Student: A valine in an otherwise largely polar stretch marks this site on a DUF2249 domain-containing protein from Mycobacteriaceae. How does the antibody Fv meet it?

The target: MSEAELDARVLPRSEKHKTIFATFAELAAGESFVLLNDHEPEPLRLEFEREHPGSYGWEDLERGAGRGALWRTRISRLSSTAVPWILTDTTTTGDGTARSS

The starting design: VH: EVQLQESGPSLVKPSQTLSLTCSVTGDSITSNHWSWIRKFPGNKLEYMGYILYSGGTSYHPSLKSRISITRDTSKNQHYLQLSSVTTEDTATYYCANVFRSYWGEGTLVTVSA VL: DIVLTQSPATLSVTPGDSVSLSCRASQSTLLTFHWYQQKSHESPRLLIKYAKILQSGIPSRFSGSGSGTDFTLSINSVETEDFGMYFCQQASNSPYTFGGGTKLEIK

Structure prediction before any mutation:
Amino acid sequence: MSEAELDARVLPRSEKHKTIFATFAELAAGESFVLLNDHEPEPLRLEFEREHPGSYGWEDLERGAGRGALWRTRISRLSSTAVPWILTDTTTTGDGTARSS
Amino acid sequence: EVQLQESGPSLVKPSQTLSLTCSVTGDSITSNHWSWIRKFPGNKLEYMGYILYSGGTSYHPSLKSRISITRDTSKNQHYLQLSSVTTEDTATYYCANVFRSYWGEGTLVTVSA
Amino acid sequence: DIVLTQSPATLSVTPGDSVSLSCRASQSTLLTFHWYQQKSHESPRLLIKYAKILQSGIPSRFSGSGSGTDFTLSINSVETEDFGMYFCQQASNSPYTFGGGTKLEIK
Repeated sequence: MSEAELDARVLPRSEKHKTIFATFAELAAGESFVLLNDHEPEPLRLEFEREHPGSYGWEDLERGAGRGALWRTRISRLSSTAVPWILTDTTTTGDGTARSS
Repeated sequence: EVQLQESGPSLVKPSQTLSLTCSVTGDSITSNHWSWIRKFPGNKLEYMGYILYSGGTSYHPSLKSRISITRDTSKNQHYLQLSSVTTEDTATYYCANVFRSYWGEGTLVTVSA
Repeated sequence: DIVLTQSPATLSVTPGDSVSLSCRASQSTLLTFHWYQQKSHESPRLLIKYAKILQSGIPSRFSGSGSGTDFTLSINSVETEDFGMYFCQQASNSPYTFGGGTKLEIK
């Protein structure tokens, strides 16, 4: 089975962010999609870290070399059964630090 | 208002190259990504490929050896070339932006000896 | 290639009826899934993008739902202007593919 791809290069700029996060929100635990981009998506990864700490996976499949080169990133929804406290979603974990994986 | 219009020959002989032009008015072609879609007899639609504003292209795998999508920003036009055509390439050809919110009127191309 | 199977192939209705058009994908797709209307002698028109988002200028009687492999276009209280062809499209796996269409006709 081919892995689903979201090609951000063909999305309107105003729709990129919301489409990517909506796509992620529709994943079941353990599912993933591949994001295609024409630049390194580090700002996006930082958003995932902030908004979904410990609940997303991020894997570089292809790193572009130079301007406009193809970047491919697998973005995964981590299992929700691995979250011990659903009612304790705060920026601070039990060790007193604000972290995300 | 953005408008797209396809133009080119309505009859092409087998083995020749089909060449179509999409003329865009109402916006610059560098403000969008552009695609070609065709509709076969029997209402089957095929997404042929696209060109990004950066110039990068993506093509349907079954067409990749025969297709070229290009553009000329000074004329505000983008182009489809499909080489080595057969009668199975008979279809109505549409240009559209890749967001599919703007479509041309379509042009019927018949491939016949 | 992801095959999109639309059903029914033809749907005959009276204005005022409410209908649902089905599109089933051969494998799971992302929300980059769209619906188009094509009336006789017209170009396709985007109705719904991202499975659920109604496009500007499209009447609110149209709606989209579904995810994964099963997608539905619903028309609440069909009007005479709604007759024509309806196509679904996925843009989650190359090559992008369309369904075979559903003809909505007056009966």

Tutor: Heavy-chain loops surround that valine, target Val10, while light-chain loops cover the target's N-terminal strand and a neighbouring helix. Numbering is sequential along each chain. All structures and outcomes here are a model's predictions, plausible but never measured.

Student: What does light-chain Y50W do?

Tutor: It underperforms the starting design in silico. The tyrosine lies against target Leu11 and Thr19 and hydrogen-bonds to Glu15. Tryptophan yields no reliable pose, perhaps because it is bulkier and lacks the hydroxyl.

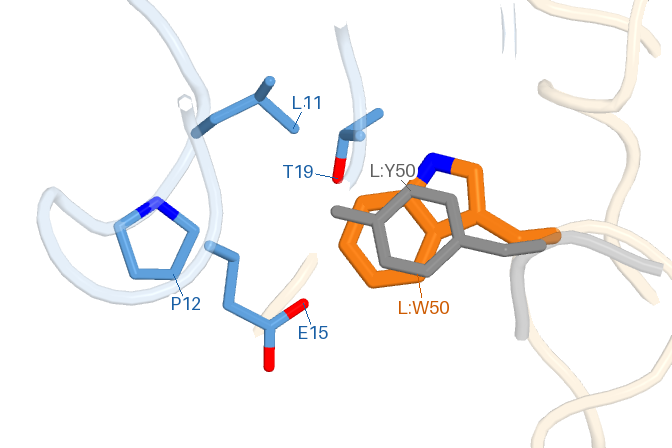
Light-chain Y50W beside target Leu11, Glu15 and Thr19, with the old side chain gray, the new orange and target residues blue. Each close-up shows one of several predicted models, with close polar atoms joined by dashes; a bond that most other predictions lack is treated as absent in the text.

Student: And heavy-chain Y53N with light-chain Q27T, N93Y and Y96D?

Tutor: This design underperforms in silico. Light-chain Gln27 and Asn93 originally hydrogen-bond to target Ser2. The variant cannot be placed confidently, and no single swap can be blamed.

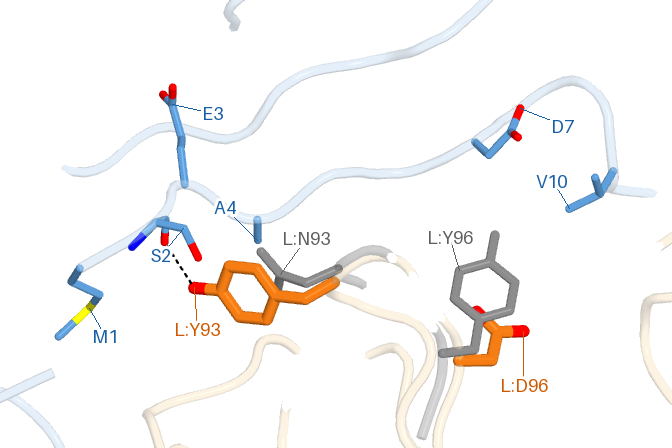
Light-chain N93Y and Y96D near target Ser2, Glu3, Asp7 and Val10.

Student: What about heavy-chain L52E?

Tutor: In silico, it underperforms. Leucine rests on target Arg9 and Val10, whereas glutamate leaves the pose uncertain. Putting a charge beside valine probably costs more than the nearby arginine repays.

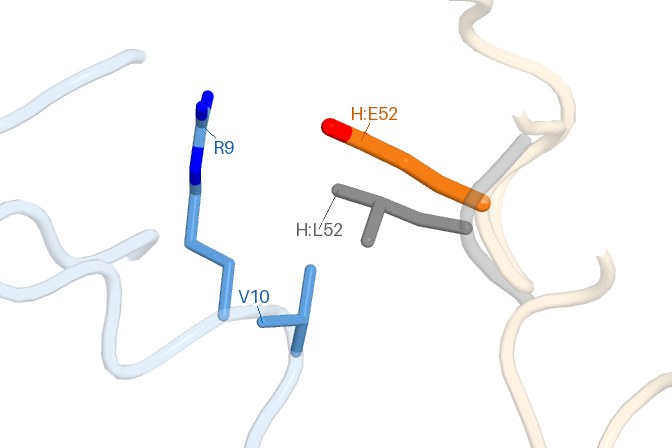
Heavy-chain L52E beside target Arg9 and Val10.

Student: Heavy-chain F99G with light-chain L30M?

Tutor: The pair underperforms in silico. The phenylalanine covers target Val10, Leu11 and Pro12, and the leucine nestles among target Ala4, Leu6, Thr23 and Phe33. No dependable pose emerges. Glycine may leave a gap, but its effect isn't isolated.

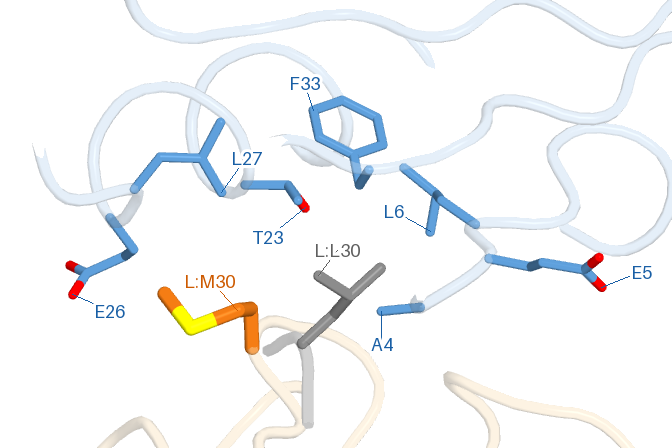
Light-chain L30M, overlaid on the earlier pose, among target Ala4, Leu6, Thr23 and Phe33.

Student: How does light-chain S92Y fare?

Tutor: It too underperforms in silico. The serine's backbone hydrogen-bonds to the backbone of target Glu5. With tyrosine the placement is unclear; a large ring may hinder that close approach.

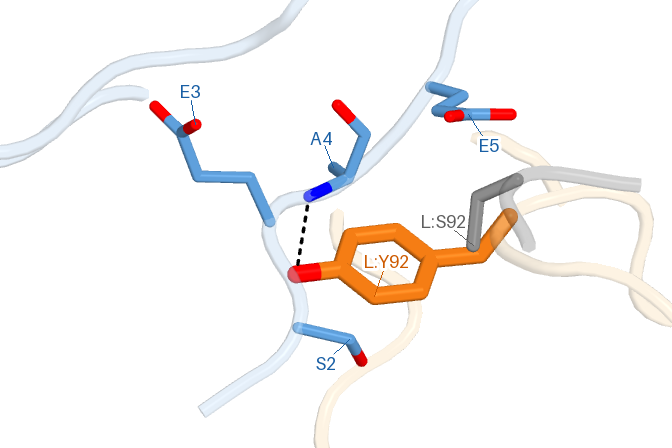
Light-chain S92Y alongside target Ser2 through Glu5.

Student: And heavy-chain H33Y?

Tutor: It outperforms the start in silico and becomes the best design so far. Tyrosine keeps the contact with target Val10 but gives up histidine's hydrogen bond to the Arg9 backbone. Meanwhile heavy-chain Tyr53 gains a hydrogen bond to target Asp38, and heavy-chain Arg100 settles against target Pro12, so the benefit may be indirect.

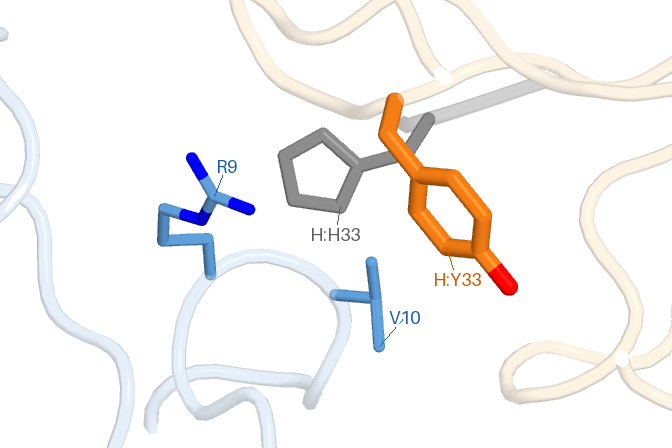
Heavy-chain H33Y next to target Arg9 and Val10.

Student: On that background, what about light-chain L30K, K49Y, Y50R and S92K?

Tutor: The design underperforms heavily in silico. The swaps remove light-chain Lys49's salt bridge and Tyr50's hydrogen bond to target Glu15, and put a charge in light-chain Leu30's largely nonpolar niche. Any of these could matter, and there is no trustworthy pose to consult.

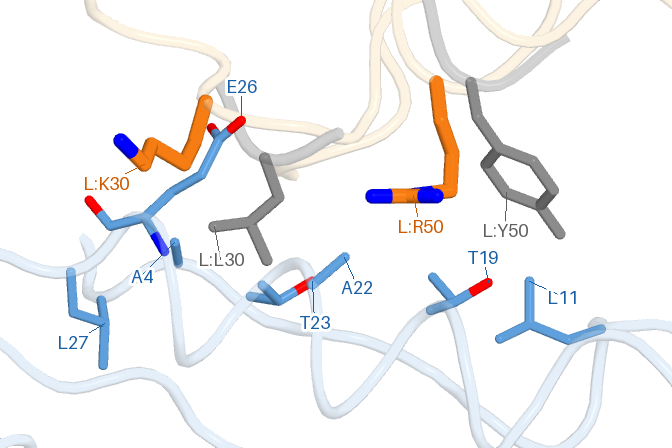
Light-chain Y50R and L30K, overlaid on the earlier pose, near target Leu11, Thr19 and Thr23.

Student: Heavy-chain R100L?

Tutor: That swap alone underperforms by a wide margin in silico. Arginine leans on target Pro12, while leucine gives no convincing pose. Arginine's reach or charge may matter, though that contact hardly explains so large a drop.

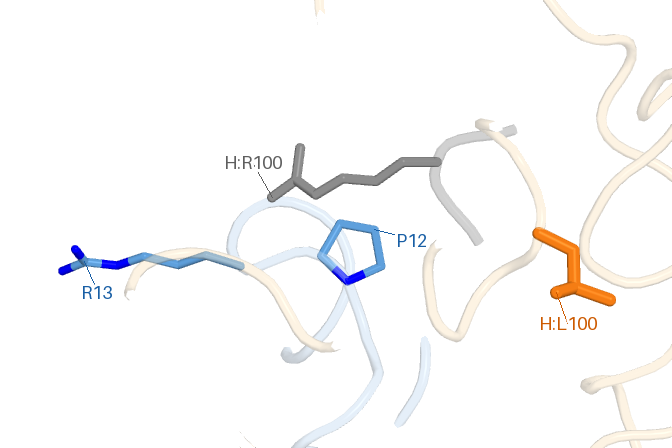
Heavy-chain R100L, overlaid on the earlier pose, by target Pro12 and Arg13.

Student: What comes of heavy-chain F99L with light-chain L31I?

Tutor: Together they far outperform the best design so far in silico, and both are kept. Leucine covers target Val10, Leu11 and Pro12 as phenylalanine does. Isoleucine retains target Ala22 and Glu26 and adds Thr23. Its branching may fit the helix better, but neither swap is tested alone.

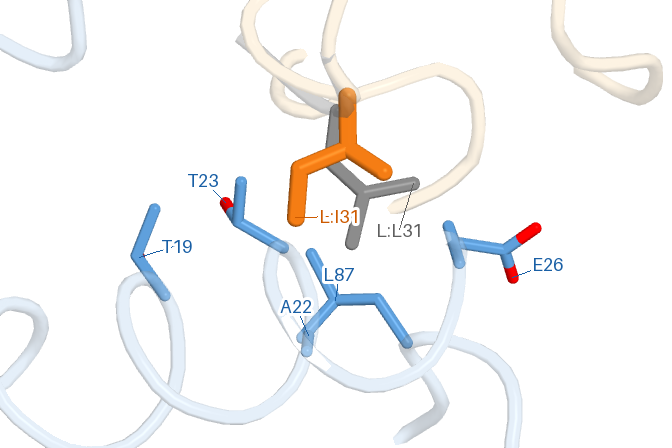
Light-chain L31I near target Ala22, Thr23 and Glu26, with the old binder overlaid on the new pose.

Student: And light-chain L30I with I53T?

Tutor: In silico, they underperform sharply. Light-chain Ile30 misses target Glu5 and Phe33, which leucine reaches, and heavy-chain Leu99 slips off target Leu11 and Pro12. Light-chain position 53 has no lasting contact either way, so side-chain shape at 30 is the likelier, though unproven, cause.

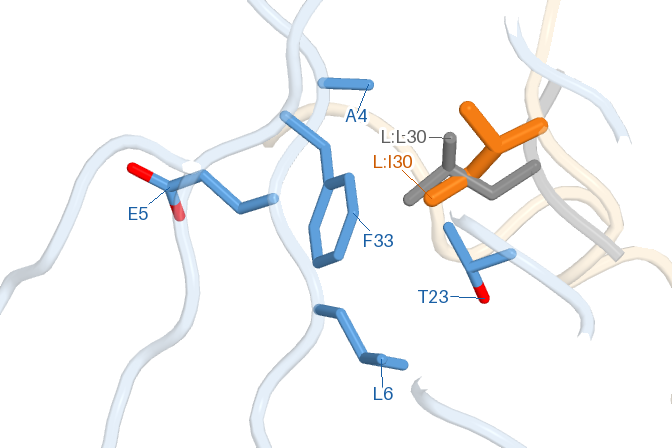
Light-chain L30I among target Ala4, Glu5, Leu6, Thr23 and Phe33.

Student: Heavy-chain Y33G with Y50R?

Tutor: This design greatly underperforms in silico. Both tyrosines flank target Val10, and heavy-chain Tyr50 hydrogen-bonds to target Asp7. The new pose is unresolved; losing both rings plausibly uncovers the valine.

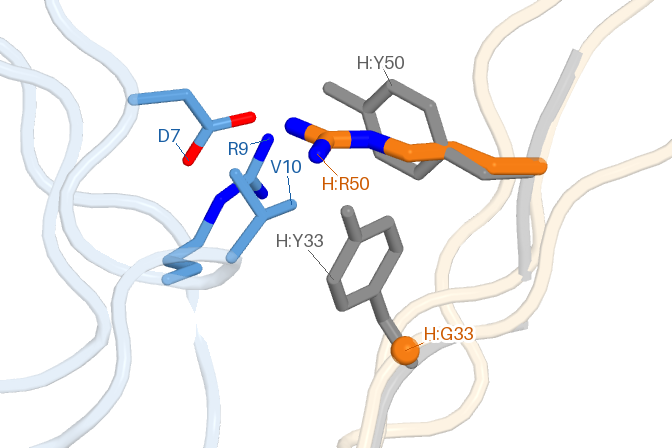
Heavy-chain Y50R and Y33G, overlaid on the earlier pose, near target Asp7, Arg9 and Val10.

Student: What does light-chain T32N do?

Tutor: It outperforms the best design so far in silico and is carried forward. Threonine only grazes target Leu6 and Thr19, but asparagine's longer amide side chain suits a polar partner, and the residue now hydrogen-bonds to the target's Glu5 backbone. Light-chain Ser67 also gains a hydrogen bond to target Glu26. Such gains apparently outweigh heavy-chain Leu99 leaving target Leu11 and Pro12.

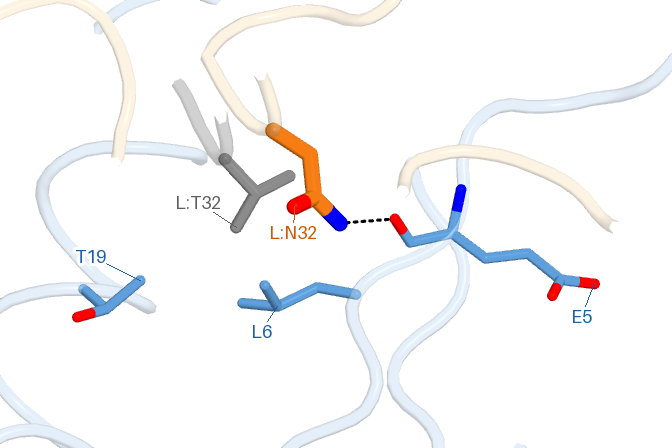
Light-chain T32N beside target Glu5, Leu6 and Thr19.

Student: How about light-chain I31L, N32F, A91S and S94L?

Tutor: They underperform badly in silico. Phenylalanine presses against target Ala4, Glu5, Leu6 and Thr23 but forfeits the backbone hydrogen bond, and light-chain residues 30 and 31 both lose target Thr23. The ring may crowd its neighbours, although the swaps can't be separated.

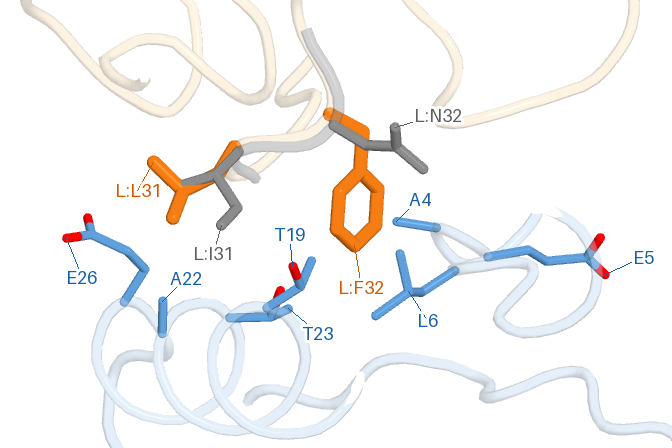
Light-chain I31L and N32F near target Glu5, Ala22, Thr23 and Glu26.

Student: Heavy-chain Y50V with light-chain Y50N?

Tutor: In silico, the pair underperforms severely. The heavy-chain tyrosine engages target Asp7 and Val10, and the light-chain one target Leu11 and Thr19. Shorter side chains probably cannot span those distances, but no firm pose confirms it.

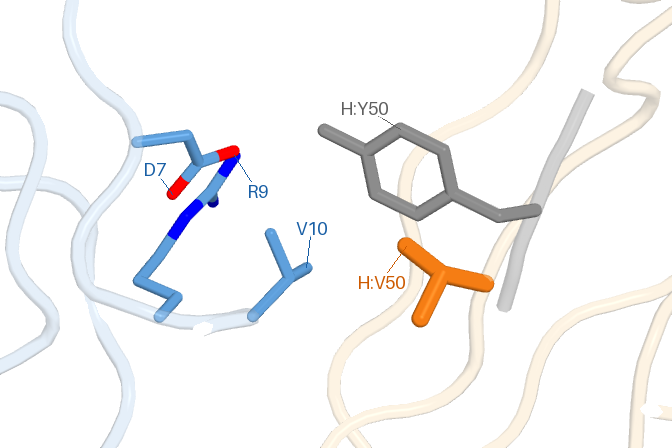
Heavy-chain Y50V by target Asp7, Arg9 and Val10.

Student: And heavy-chain L99D with light-chain Y50L?

Tutor: This also underperforms by a large margin in silico. Aspartate trades contact with target Val10 for a spot near target Glu15, where like charges should repel. Light-chain Leu50 keeps target Thr19 but loses Leu11, and light-chain Asn32 and Ser92 lose hydrogen bonds to the target's Glu5 backbone.

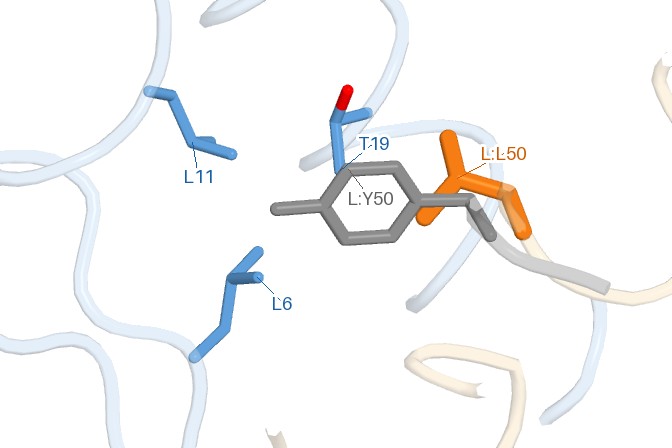
Light-chain Y50L beside target Leu6, Leu11 and Thr19.

Student: What about heavy-chain S54N, G56N and V98P with light-chain T29I?

Tutor: The combination outperforms in silico and becomes the best design so far. None of the replaced residues touches the target consistently. Now heavy-chain Asn54 hydrogen-bonds to the backbone of target Gly68, which heavy-chain Asn56 brushes. Heavy-chain Tyr53 gains target Arg9, while heavy-chain Leu99 leaves target Val10. The new bond may help, but the credit belongs to the set.

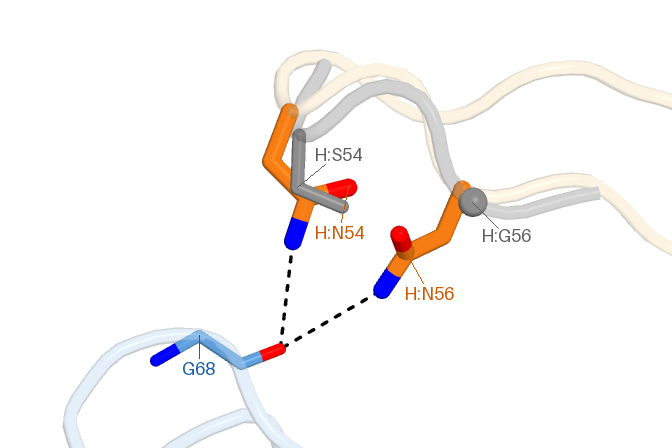
Heavy-chain S54N and G56N near target Gly68.

Student: And heavy-chain Y50E with light-chain N32I, S92K and N93H?

Tutor: That design underperforms steeply in silico. Hydrogen bonds from these positions to target Asp7, Glu5, Ser2 and Glu3 vanish, the pose shifts, and heavy-chain Tyr33 leaves target Val10. New contacts, including a salt bridge from light-chain Lys92 to target Glu31, seem not to compensate.

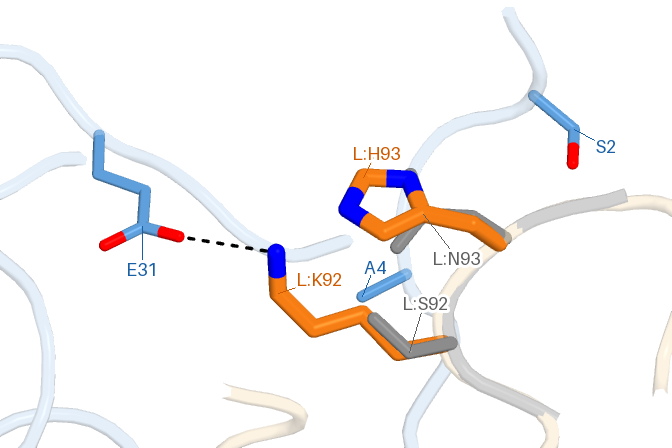
Light-chain S92K and N93H near target Ser2, Ala4 and Glu31, with the old binder overlaid on the new pose.

Student: Which design is best overall?

Tutor: The one carrying heavy-chain H33Y, S54N, G56N, V98P and F99L with light-chain T29I, L31I and T32N. It far outperforms the start in silico, with a confidently predicted interface.

Its sequence: VH: EVQLQESGPSLVKPSQTLSLTCSVTGDSITSNYWSWIRKFPGNKLEYMGYILYNGNTSYHPSLKSRISITRDTSKNQHYLQLSSVTTEDTATYYCANPLRSYWGEGTLVTVSA VL: DIVLTQSPATLSVTPGDSVSLSCRASQSILINFHWYQQKSHESPRLLIKYAKILQSGIPSRFSGSGSGTDFTLSINSVETEDFGMYFCQQASNSPYTFGGGTKLEIK

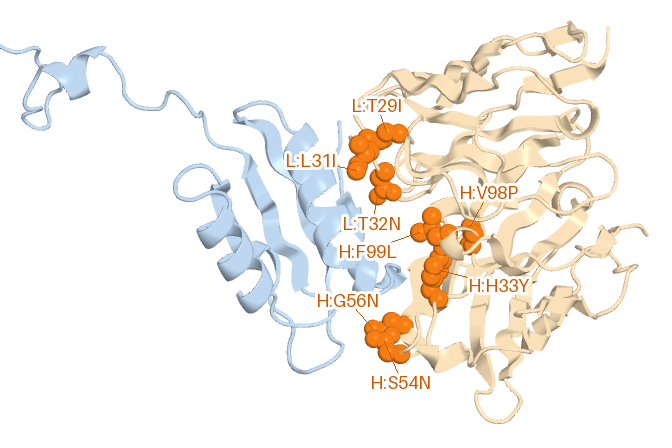
The final complex, with the target pale blue, the binder pale orange and side chains differing from the start as orange spheres.

Student: So what does this target want from a binder?

Tutor: Around target Arg9 and Val10, the predictions favor aromatic and nonpolar cover from heavy-chain Tyr33, Leu52 and Tyr53. Heavy-chain Tyr50, Tyr53 and Asn54 add hydrogen bonds to target Asp7, Asp38 and Gly68, and heavy-chain Arg100 lies on target Pro12.

Along the target's N-terminal stretch, they favor neutral, polar residues that can bond to its backbone: light-chain Gln27, Asn32, Ser92 and Asn93. Against the helix, they favor the nonpolar surfaces of light-chain Leu30, Ile31 and Tyr50, with light-chain Lys49 pairing with target Glu15 and light-chain Ser67 with target Glu26.

They disfavor acidic side chains near target Val10 and Glu15, bulky ones at light-chain 32 and 92, and replacing either chain's Tyr50 or heavy-chain Arg100. Several of these lessons rest on grouped swaps, so they are less certain than those from single swaps.